# Substitutions in a minibinder against an ISXO2-like transposase domain

Target, from a bacterial ISXO2-like transposase domain-containing protein: MTAGTIFEKTRTPLRVWLAAAWYLTNQKQGVSALGLQRVLGLGSYQTAWTMLHRLRRAMVRPGREQLKGLVEVDETYLAITDRRNPISPKGRKSSTSKVLVVMAVEMLDPKGFGRIRLRRIANDSAACVIPFVEEVIEPGAQVRTDGSAAYLTLKDLGFVHQRTVMLGSNVPAHVSMAGVHRVAALVQRWILGTHHGSVQPEHLDAYLDEFVFRFNRRTSNSRGMLFYRLLQQAVVTAPVTYRDVVKKA

Starting binder, 70 residues: SAEEENLRELERYYRMLQEAYRIVERLKREDGDPDKQAEYRGMLRSLSNSANVFREFIAEAKEKIRRARQ

Computed backbone of the complex, before any changes:
């Protein structure tokens, strides 16, 4: 495995990595580590989980272009199941962990959604949300938020800040922030469906990276292009050919 | 059918969100920690927003099934 890539120090043959990347990108909703282990015949769950985690990290392209135009920003708690928690002795139990995620969604004119960014944050304070906005949204962009005071300094940072404006009187939605709410629900559905709610909080960013990768490429007609782009991103400095991937590390 | 399976999944997830909402409501009533109260309110808001969007998904799925049966 080449140094500085997701393949560093692996003993797993490159052919198996290629198969994993292919299977991951050709499943419409992704794959669990158990599913990957079974399809590839891997000897351990930990191997499958580690491979999947590294592929998910490769889905984040360094220097990704910032979001532009009109961008909705909001936070949401996501419901995830932490099966490590014991059942309470007082009957009804909660094994649901909470995690807070900040979302940015490009709003297209005249309608529709563009690209998204997602990040786990510790809380909804300005110290947590403003760095995210500065990192992922182009200066000068129009940033729409709810009435939270956490975003009040955006205008001082070169953004055009819009607070809680009901847009489009002919839109049936009763929610002024339709983009972020729809994305939040889609992420929640994906976690509940593909991952059966079983996402440990400490690994959430890797899952969010996969969701963002899939969402931002949802109009692609070819799973082969997703596979190719994942491989390109797995190699930090140069386009990766099949010859390069199958060579000895 | 594929649309009917999609509707059943959506309805299942909607019920799970409603249950999560009830659990957080109970926790909010039982826990007096002021820092936790803000978190519980945020969680209830997020669950309500997601449940509202799921109601829209369910309505869309039902309409697709109705149109396919015409």

The site combined a helical stretch of the target, from His181 to Gly193, with strand residues including Thr76, Tyr77 and Lys98. Binder helix 1 lay against the end around Arg189, while helix 2 ran from the strands across to Arg182 and Leu186. All structures and outcomes here were computational predictions, not laboratory measurements. Each mutant was made from, and compared with, the best sequence so far, called the working design.

## Phe57Met

Binder Phe57, in helix 2, rested on target Arg182, Ala185 and Leu186. Methionine greatly reduced predicted binding, and the mutant could not be placed reliably. This helical patch probably needed the broad, rigid face of a ring.

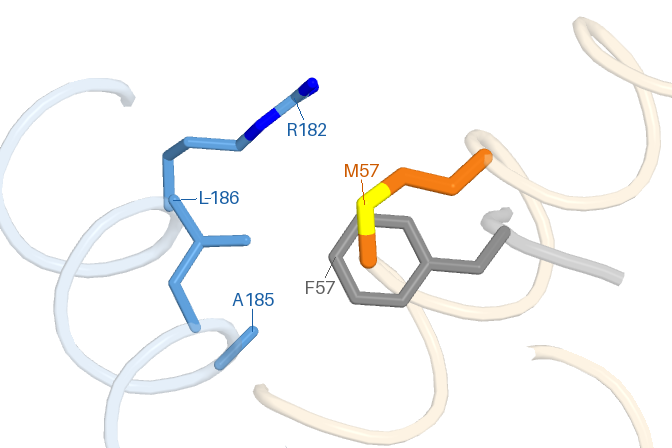
Phe57Met beside target Arg182, Ala185 and Leu186, with the old side chain gray, the new one orange and target residues blue. In every panel, a dashed line is a polar contact in that particular model; some don't hold up in repeat predictions, and the text doesn't count them.

## Tyr13Gln

In helix 1, binder Tyr13 lay against target Arg189, Leu192 and Gly193. With glutamine, predicted binding was greatly improved, and this mutant became the working design. The binder shifted, and Gln13 hydrogen-bonded to Arg189 while still touching Leu192. A slimmer, flexible amide may have suited the arginine better than the ring had.

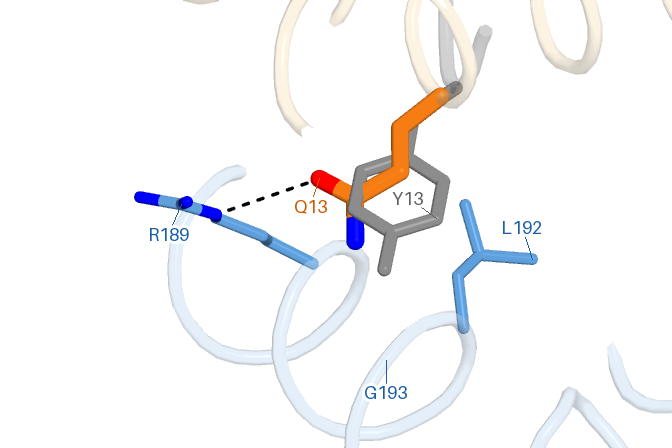
Tyr13Gln with target Arg189, Leu192 and Gly193.

## Glu56Val

Binder Glu56 formed a hydrogen bond with target His174. Valine was expected to hurt binding. It found no lasting partner, and binder Val53 lost contact with target Arg182. The likely cost was that a short hydrocarbon side chain could not replace the polar link.

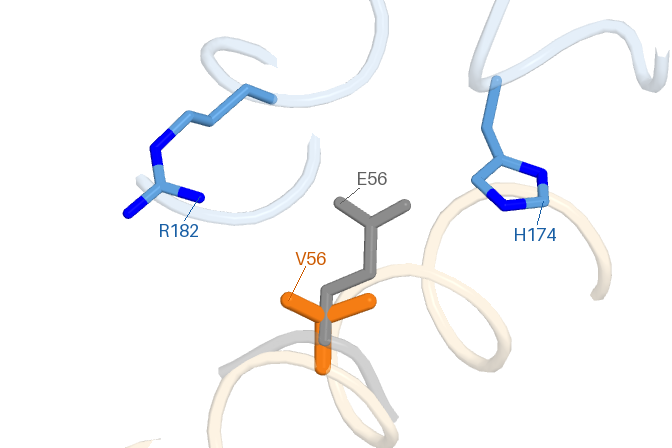
Glu56Val with target His174 and Arg182.

## Leu10Tyr

Binder Leu10 leaned on target Arg189. Predicted binding fell sharply with tyrosine, and no dependable arrangement of the complex emerged. The larger ring may not have fitted beside the arginine's hydrocarbon stem.

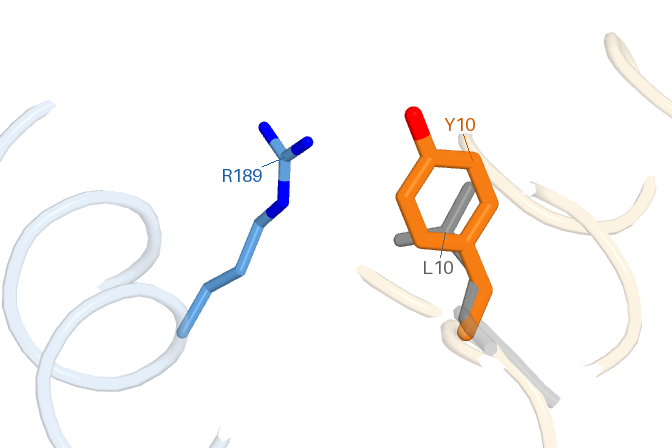
Leu10Tyr beside target Arg189.

## Asn6His

Early in helix 1, binder Asn6 hydrogen-bonded to target Arg189. Histidine reduced predicted binding. The binder docked differently, with His6 bonding to the backbone of target Arg38 and Val39. The ring was perhaps a poor stand-in for an amide, though the move obscured any local cause.

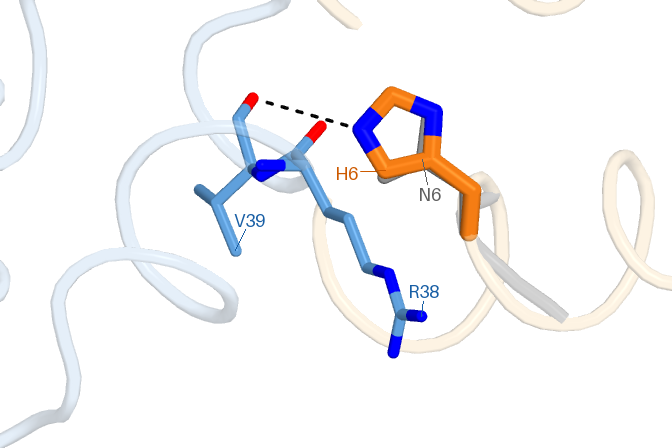
Asn6His near target Arg38 and Val39, with the old binder overlaid on the new pose.

## Leu27Met

Binder Leu27 touched Gly91 in a target loop. Methionine left predicted binding essentially unchanged and was not kept. After a shift of the binder, Met27 met target Ser94, apparently trading one loop contact for a comparable one.

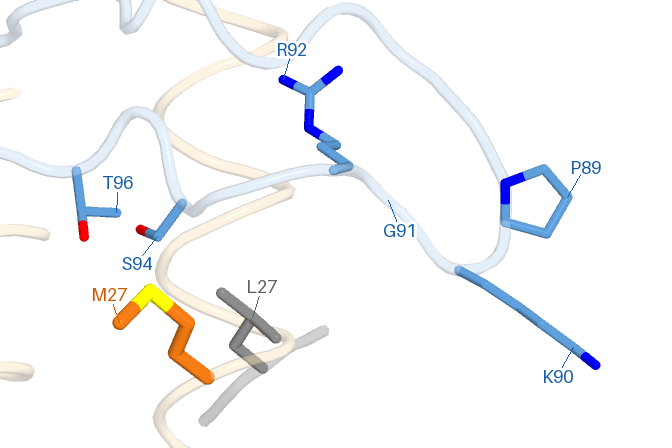
Leu27Met with target residues including Pro89, Gly91 and Ser94.

## Asn49Leu + Asn52Tyr

Binder Asn49 lay against target His181 and hydrogen-bonded to it, while binder Asn52 touched target His174. Together, the substitutions were expected to hurt binding. The binder adopted another orientation, with Leu49 on target Leu18 and Tyr52 lacking a stable contact. Losing the bond to His181 may have mattered, but neither change was tested alone.

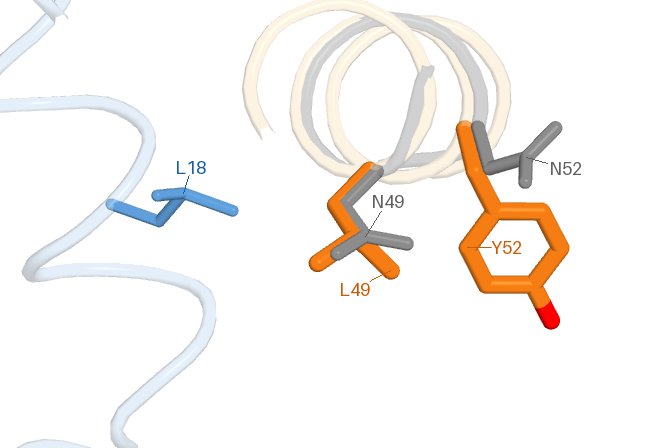
Asn49Leu + Asn52Tyr and target Leu18, with the old binder overlaid on the new pose.

## Ile23Glu

Binder Ile23, in helix 1, sat against target loop residue Pro89. Glutamate improved predicted binding and joined the working design. The binder shifted, and Glu23 hydrogen-bonded to target Ser94. A carboxylate plausibly suited this loop, which was rich in hydroxyl and basic groups.

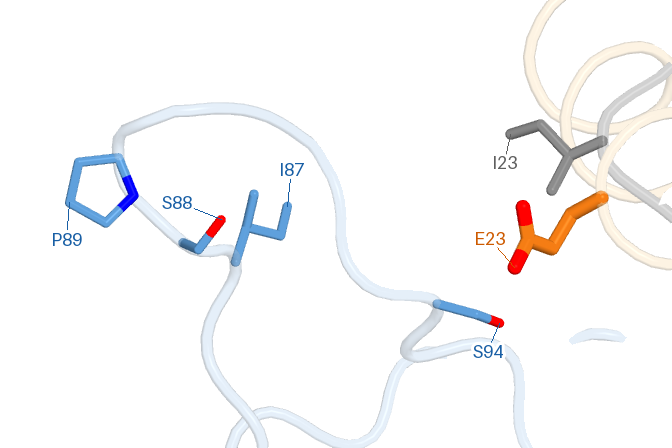
Ile23Glu with target Ile87, Ser88, Pro89 and Ser94.

## Tyr40Leu

Binder Tyr40 only grazed target Lys98. Predicted binding was about the same with leucine, so tyrosine stayed. Leu40 made no persistent contact, suggesting that this position contributed little to the interface.

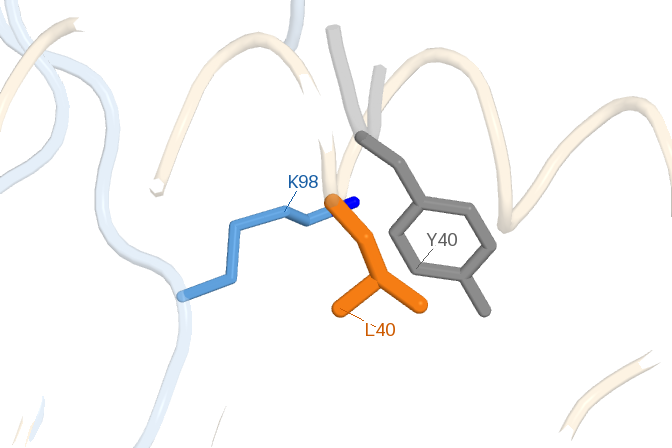
Tyr40Leu near target Lys98.

## Glu39Asp + Asn49Ser

Binder Glu39 formed a salt bridge with target Lys98, and binder Asn49 hydrogen-bonded to target His181. Shortening both reduced predicted binding. Asp39 bonded to target Tyr77 instead, and Ser49 scarcely reached His181. Lost reach at either position could have been responsible.

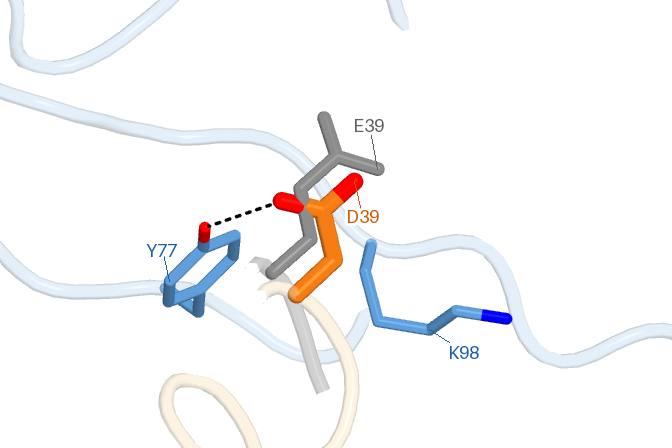
Glu39Asp with target Tyr77 and Lys98.

## Leu10Met

Binder Leu10 still rested on target Arg189. Methionine was expected to hurt binding. It touched the same arginine, so the contacts did not explain the loss. Taken with the tyrosine mutant, this suggested a preference for leucine's compact, branched shape.

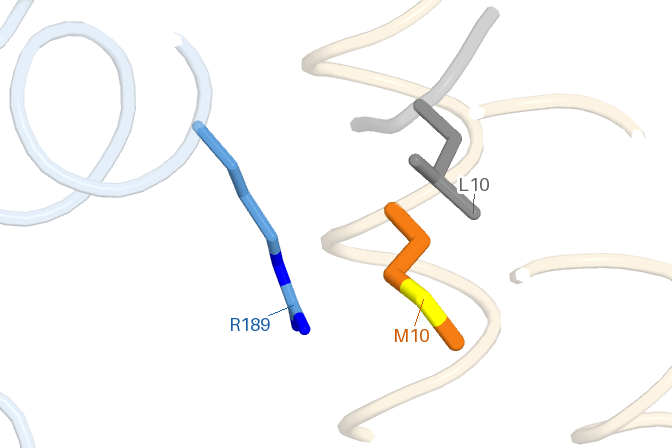
Leu10Met beside target Arg189.

## Asn6Gln

Glutamine lengthened binder Asn6, a hydrogen-bond partner of target Arg189. Predicted binding was effectively unchanged, and asparagine was retained. In a different docking arrangement, Gln6 lay against target Val39 and bonded to its backbone, possibly offsetting the lost interaction.

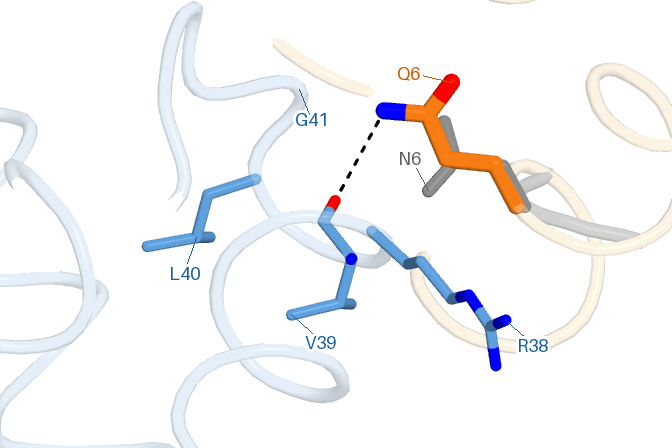
Asn6Gln near target Arg38 to Gly41, with the old binder overlaid on the new pose.

## Glu39Leu

Leucine removed the charge through which binder Glu39 paired with target Lys98. Predicted binding was reduced. The binder shifted and Leu39 settled on target Tyr77, a nonpolar contact that apparently did not make up for glutamate's salt bridge.

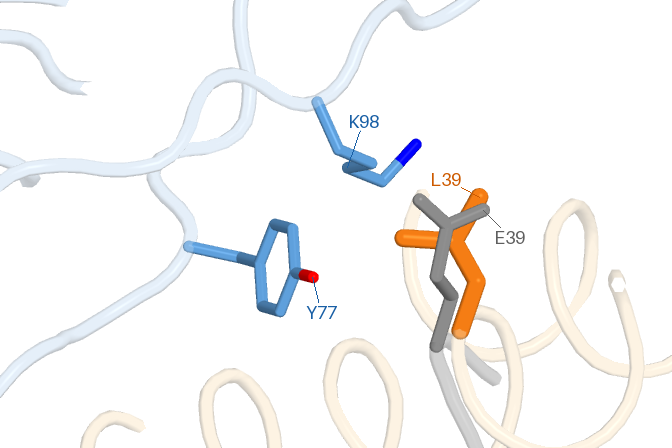
Glu39Leu with target Tyr77 and Lys98.

## Phe54Leu

In helix 2, binder Phe54 covered target Ala185 and Arg189. Leucine greatly reduced predicted binding. It only brushed Ala185, which binder Phe57 also stopped touching, although binder Leu17 gained contact with target Leu192. The smaller side chain probably left the interface underfilled and its aromatic neighbor less well seated.

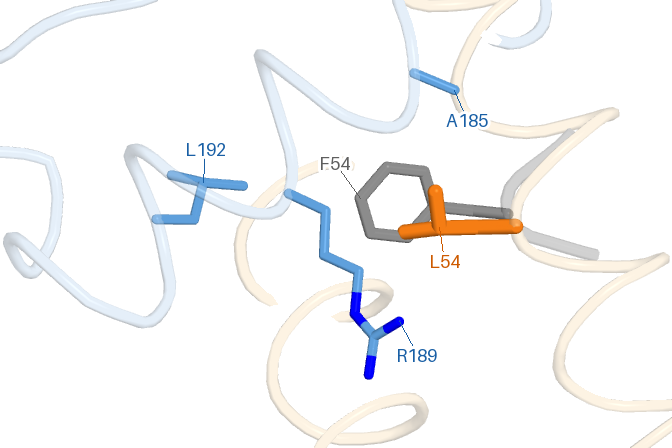
Phe54Leu with target Ala185, Arg189 and Leu192.

## Val24Thr + Val53Ala

Binder Val24 had no consistent partner, whereas binder Val53 touched target His174, His181 and Ala185. The pair improved predicted binding, and both entered the working design. Thr24 hydrogen-bonded to target Lys98, while Ala53 just skimmed Ala185.

As the binder shifted, its Leu17 reached target Leu192, its Ala20 met target Thr96, and its Glu23 formed a salt bridge with Lys98. In exchange, binder Gln13 lost its hydrogen bond to target Arg189, and binder Asn52 and Phe54 left His174 and Ala185, respectively. The new hydroxyl, the reduced bulk or both may have let helix 1 settle toward the strands.

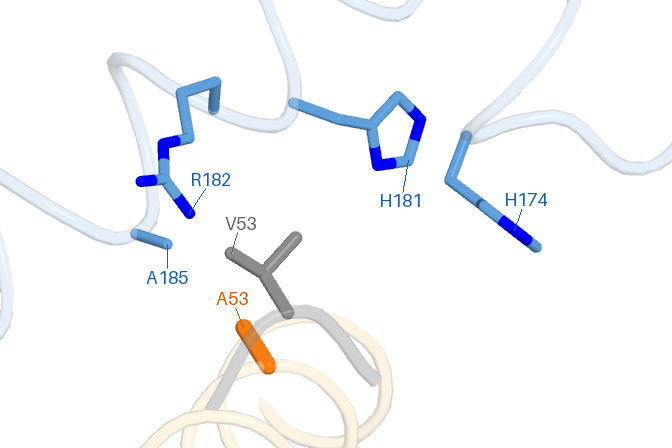
Val53Ala with target His174, His181, Arg182 and Ala185.

## Thr24Phe + Glu39Asp

Binder Thr24 hydrogen-bonded to target Lys98, while binder Glu39 by now only grazed target Tyr77. This combination was expected to hurt binding severely. Phe24 lay on target Thr96 and Lys98, Asp39 bonded to Tyr77 and paired with Lys98, and binder Met43 reached target Ala79. However, binder Ala20 lost Thr96 and binder Glu23 lost its salt bridge. The ring may have disrupted this polar cluster, though its effect could not be separated from the aspartate's.

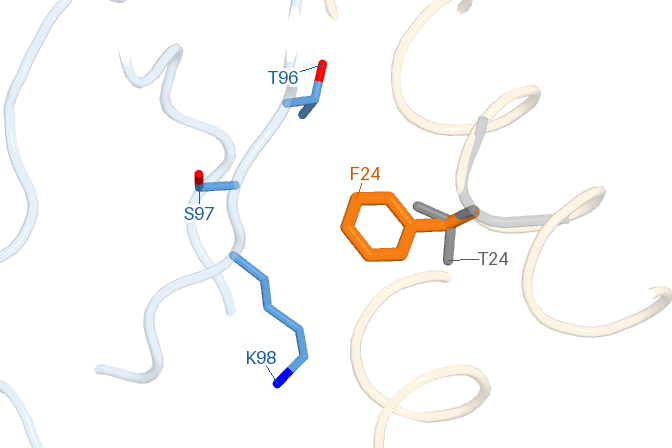
Thr24Phe with target Thr96, Ser97 and Lys98.

## Leu10Arg + Leu17His

Binder Leu10 contacted target Arg189, and binder Leu17 lay on target Gln188 and Leu192. Predicted binding dropped when both were replaced. The binder sat differently, with Arg10 touching target Val39 and bonding to the backbone there and at target Arg38, and His17 against target Trp22. Repulsion from Arg189 or lost hydrophobic packing could have disfavored the earlier placement.

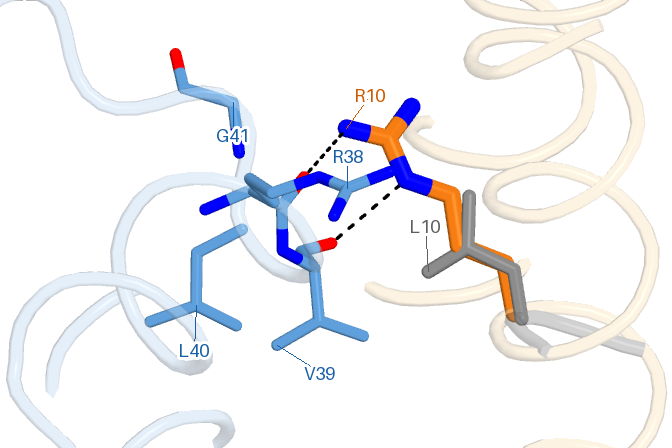
Leu10Arg near target Arg38 to Gly41, with the old binder overlaid on the new pose.

## Ala20Ser + Leu47Phe

Binder Ala20 sat against target Thr96, and binder Leu47 made glancing contact with target Ala79 and Lys98. The double substitution reduced predicted binding. The binder relocated, placing Phe47 on target Trp22, Gly224 and Phe227, with Ser20 brushing the first two. The added ring may have favored this other aromatic patch, but the individual effects were unresolved.

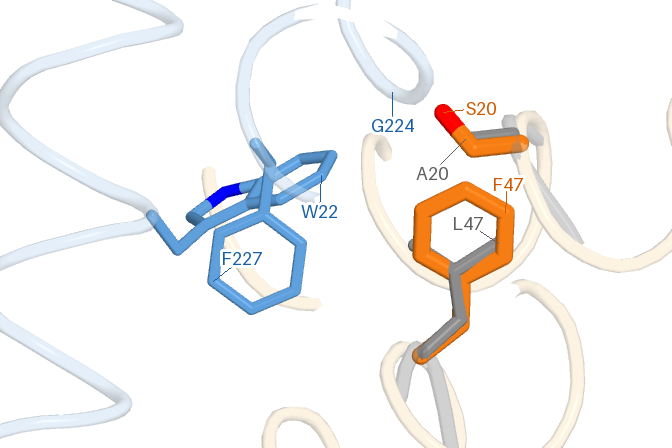
Ala20Ser + Leu47Phe near target Trp22, Gly224 and Phe227, with the old binder overlaid on the new pose.

## Tyr13Gln + Ile23Glu + Val24Thr + Val53Ala

The best design in the series: SAEEENLRELERQYRMLQEAYRETERLKREDGDPDKQAEYRGMLRSLSNSANAFREFIAEAKEKIRRARQ

With these substitutions, predicted binding was greatly improved over the starting binder, and the interface was modelled with confidence.

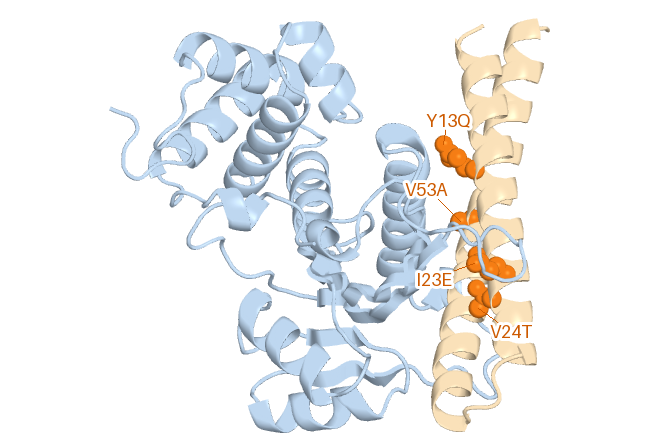
The final complex, with the target pale blue, the binder pale orange and side chains that differ from the start as orange spheres.

## What the predictions favored

Against the target's helical stretch, the predictions favored well-fitted hydrophobic side chains: binder Phe54 and Phe57 over the patch of Ala185, Leu186 and Arg189, binder Leu10 on Arg189, and binder Leu17 on Gln188 and Leu192. At binder position 13, glutamine was preferred to tyrosine.

Toward the strands and loop, they favored polar partners. Binder Glu23 engaged target Ser94, Thr96 and Lys98, and binder Thr24, introduced alongside the small Ala53, also bonded to Lys98. Binder Met43 and Ser46 on target Tyr77, and binder Glu30 paired with target Arg92, were part of the interface but never varied.

The predictions argued most strongly against shrinking either phenylalanine, placing tyrosine at binder position 10, or combining Thr24Phe with Glu39Asp. They also disfavored nonpolar replacements for binder Glu39 and Glu56, and both pairs that removed binder Asn49. No mutant that docked in a different arrangement improved predicted binding, and the gains all came with shifts within the existing site.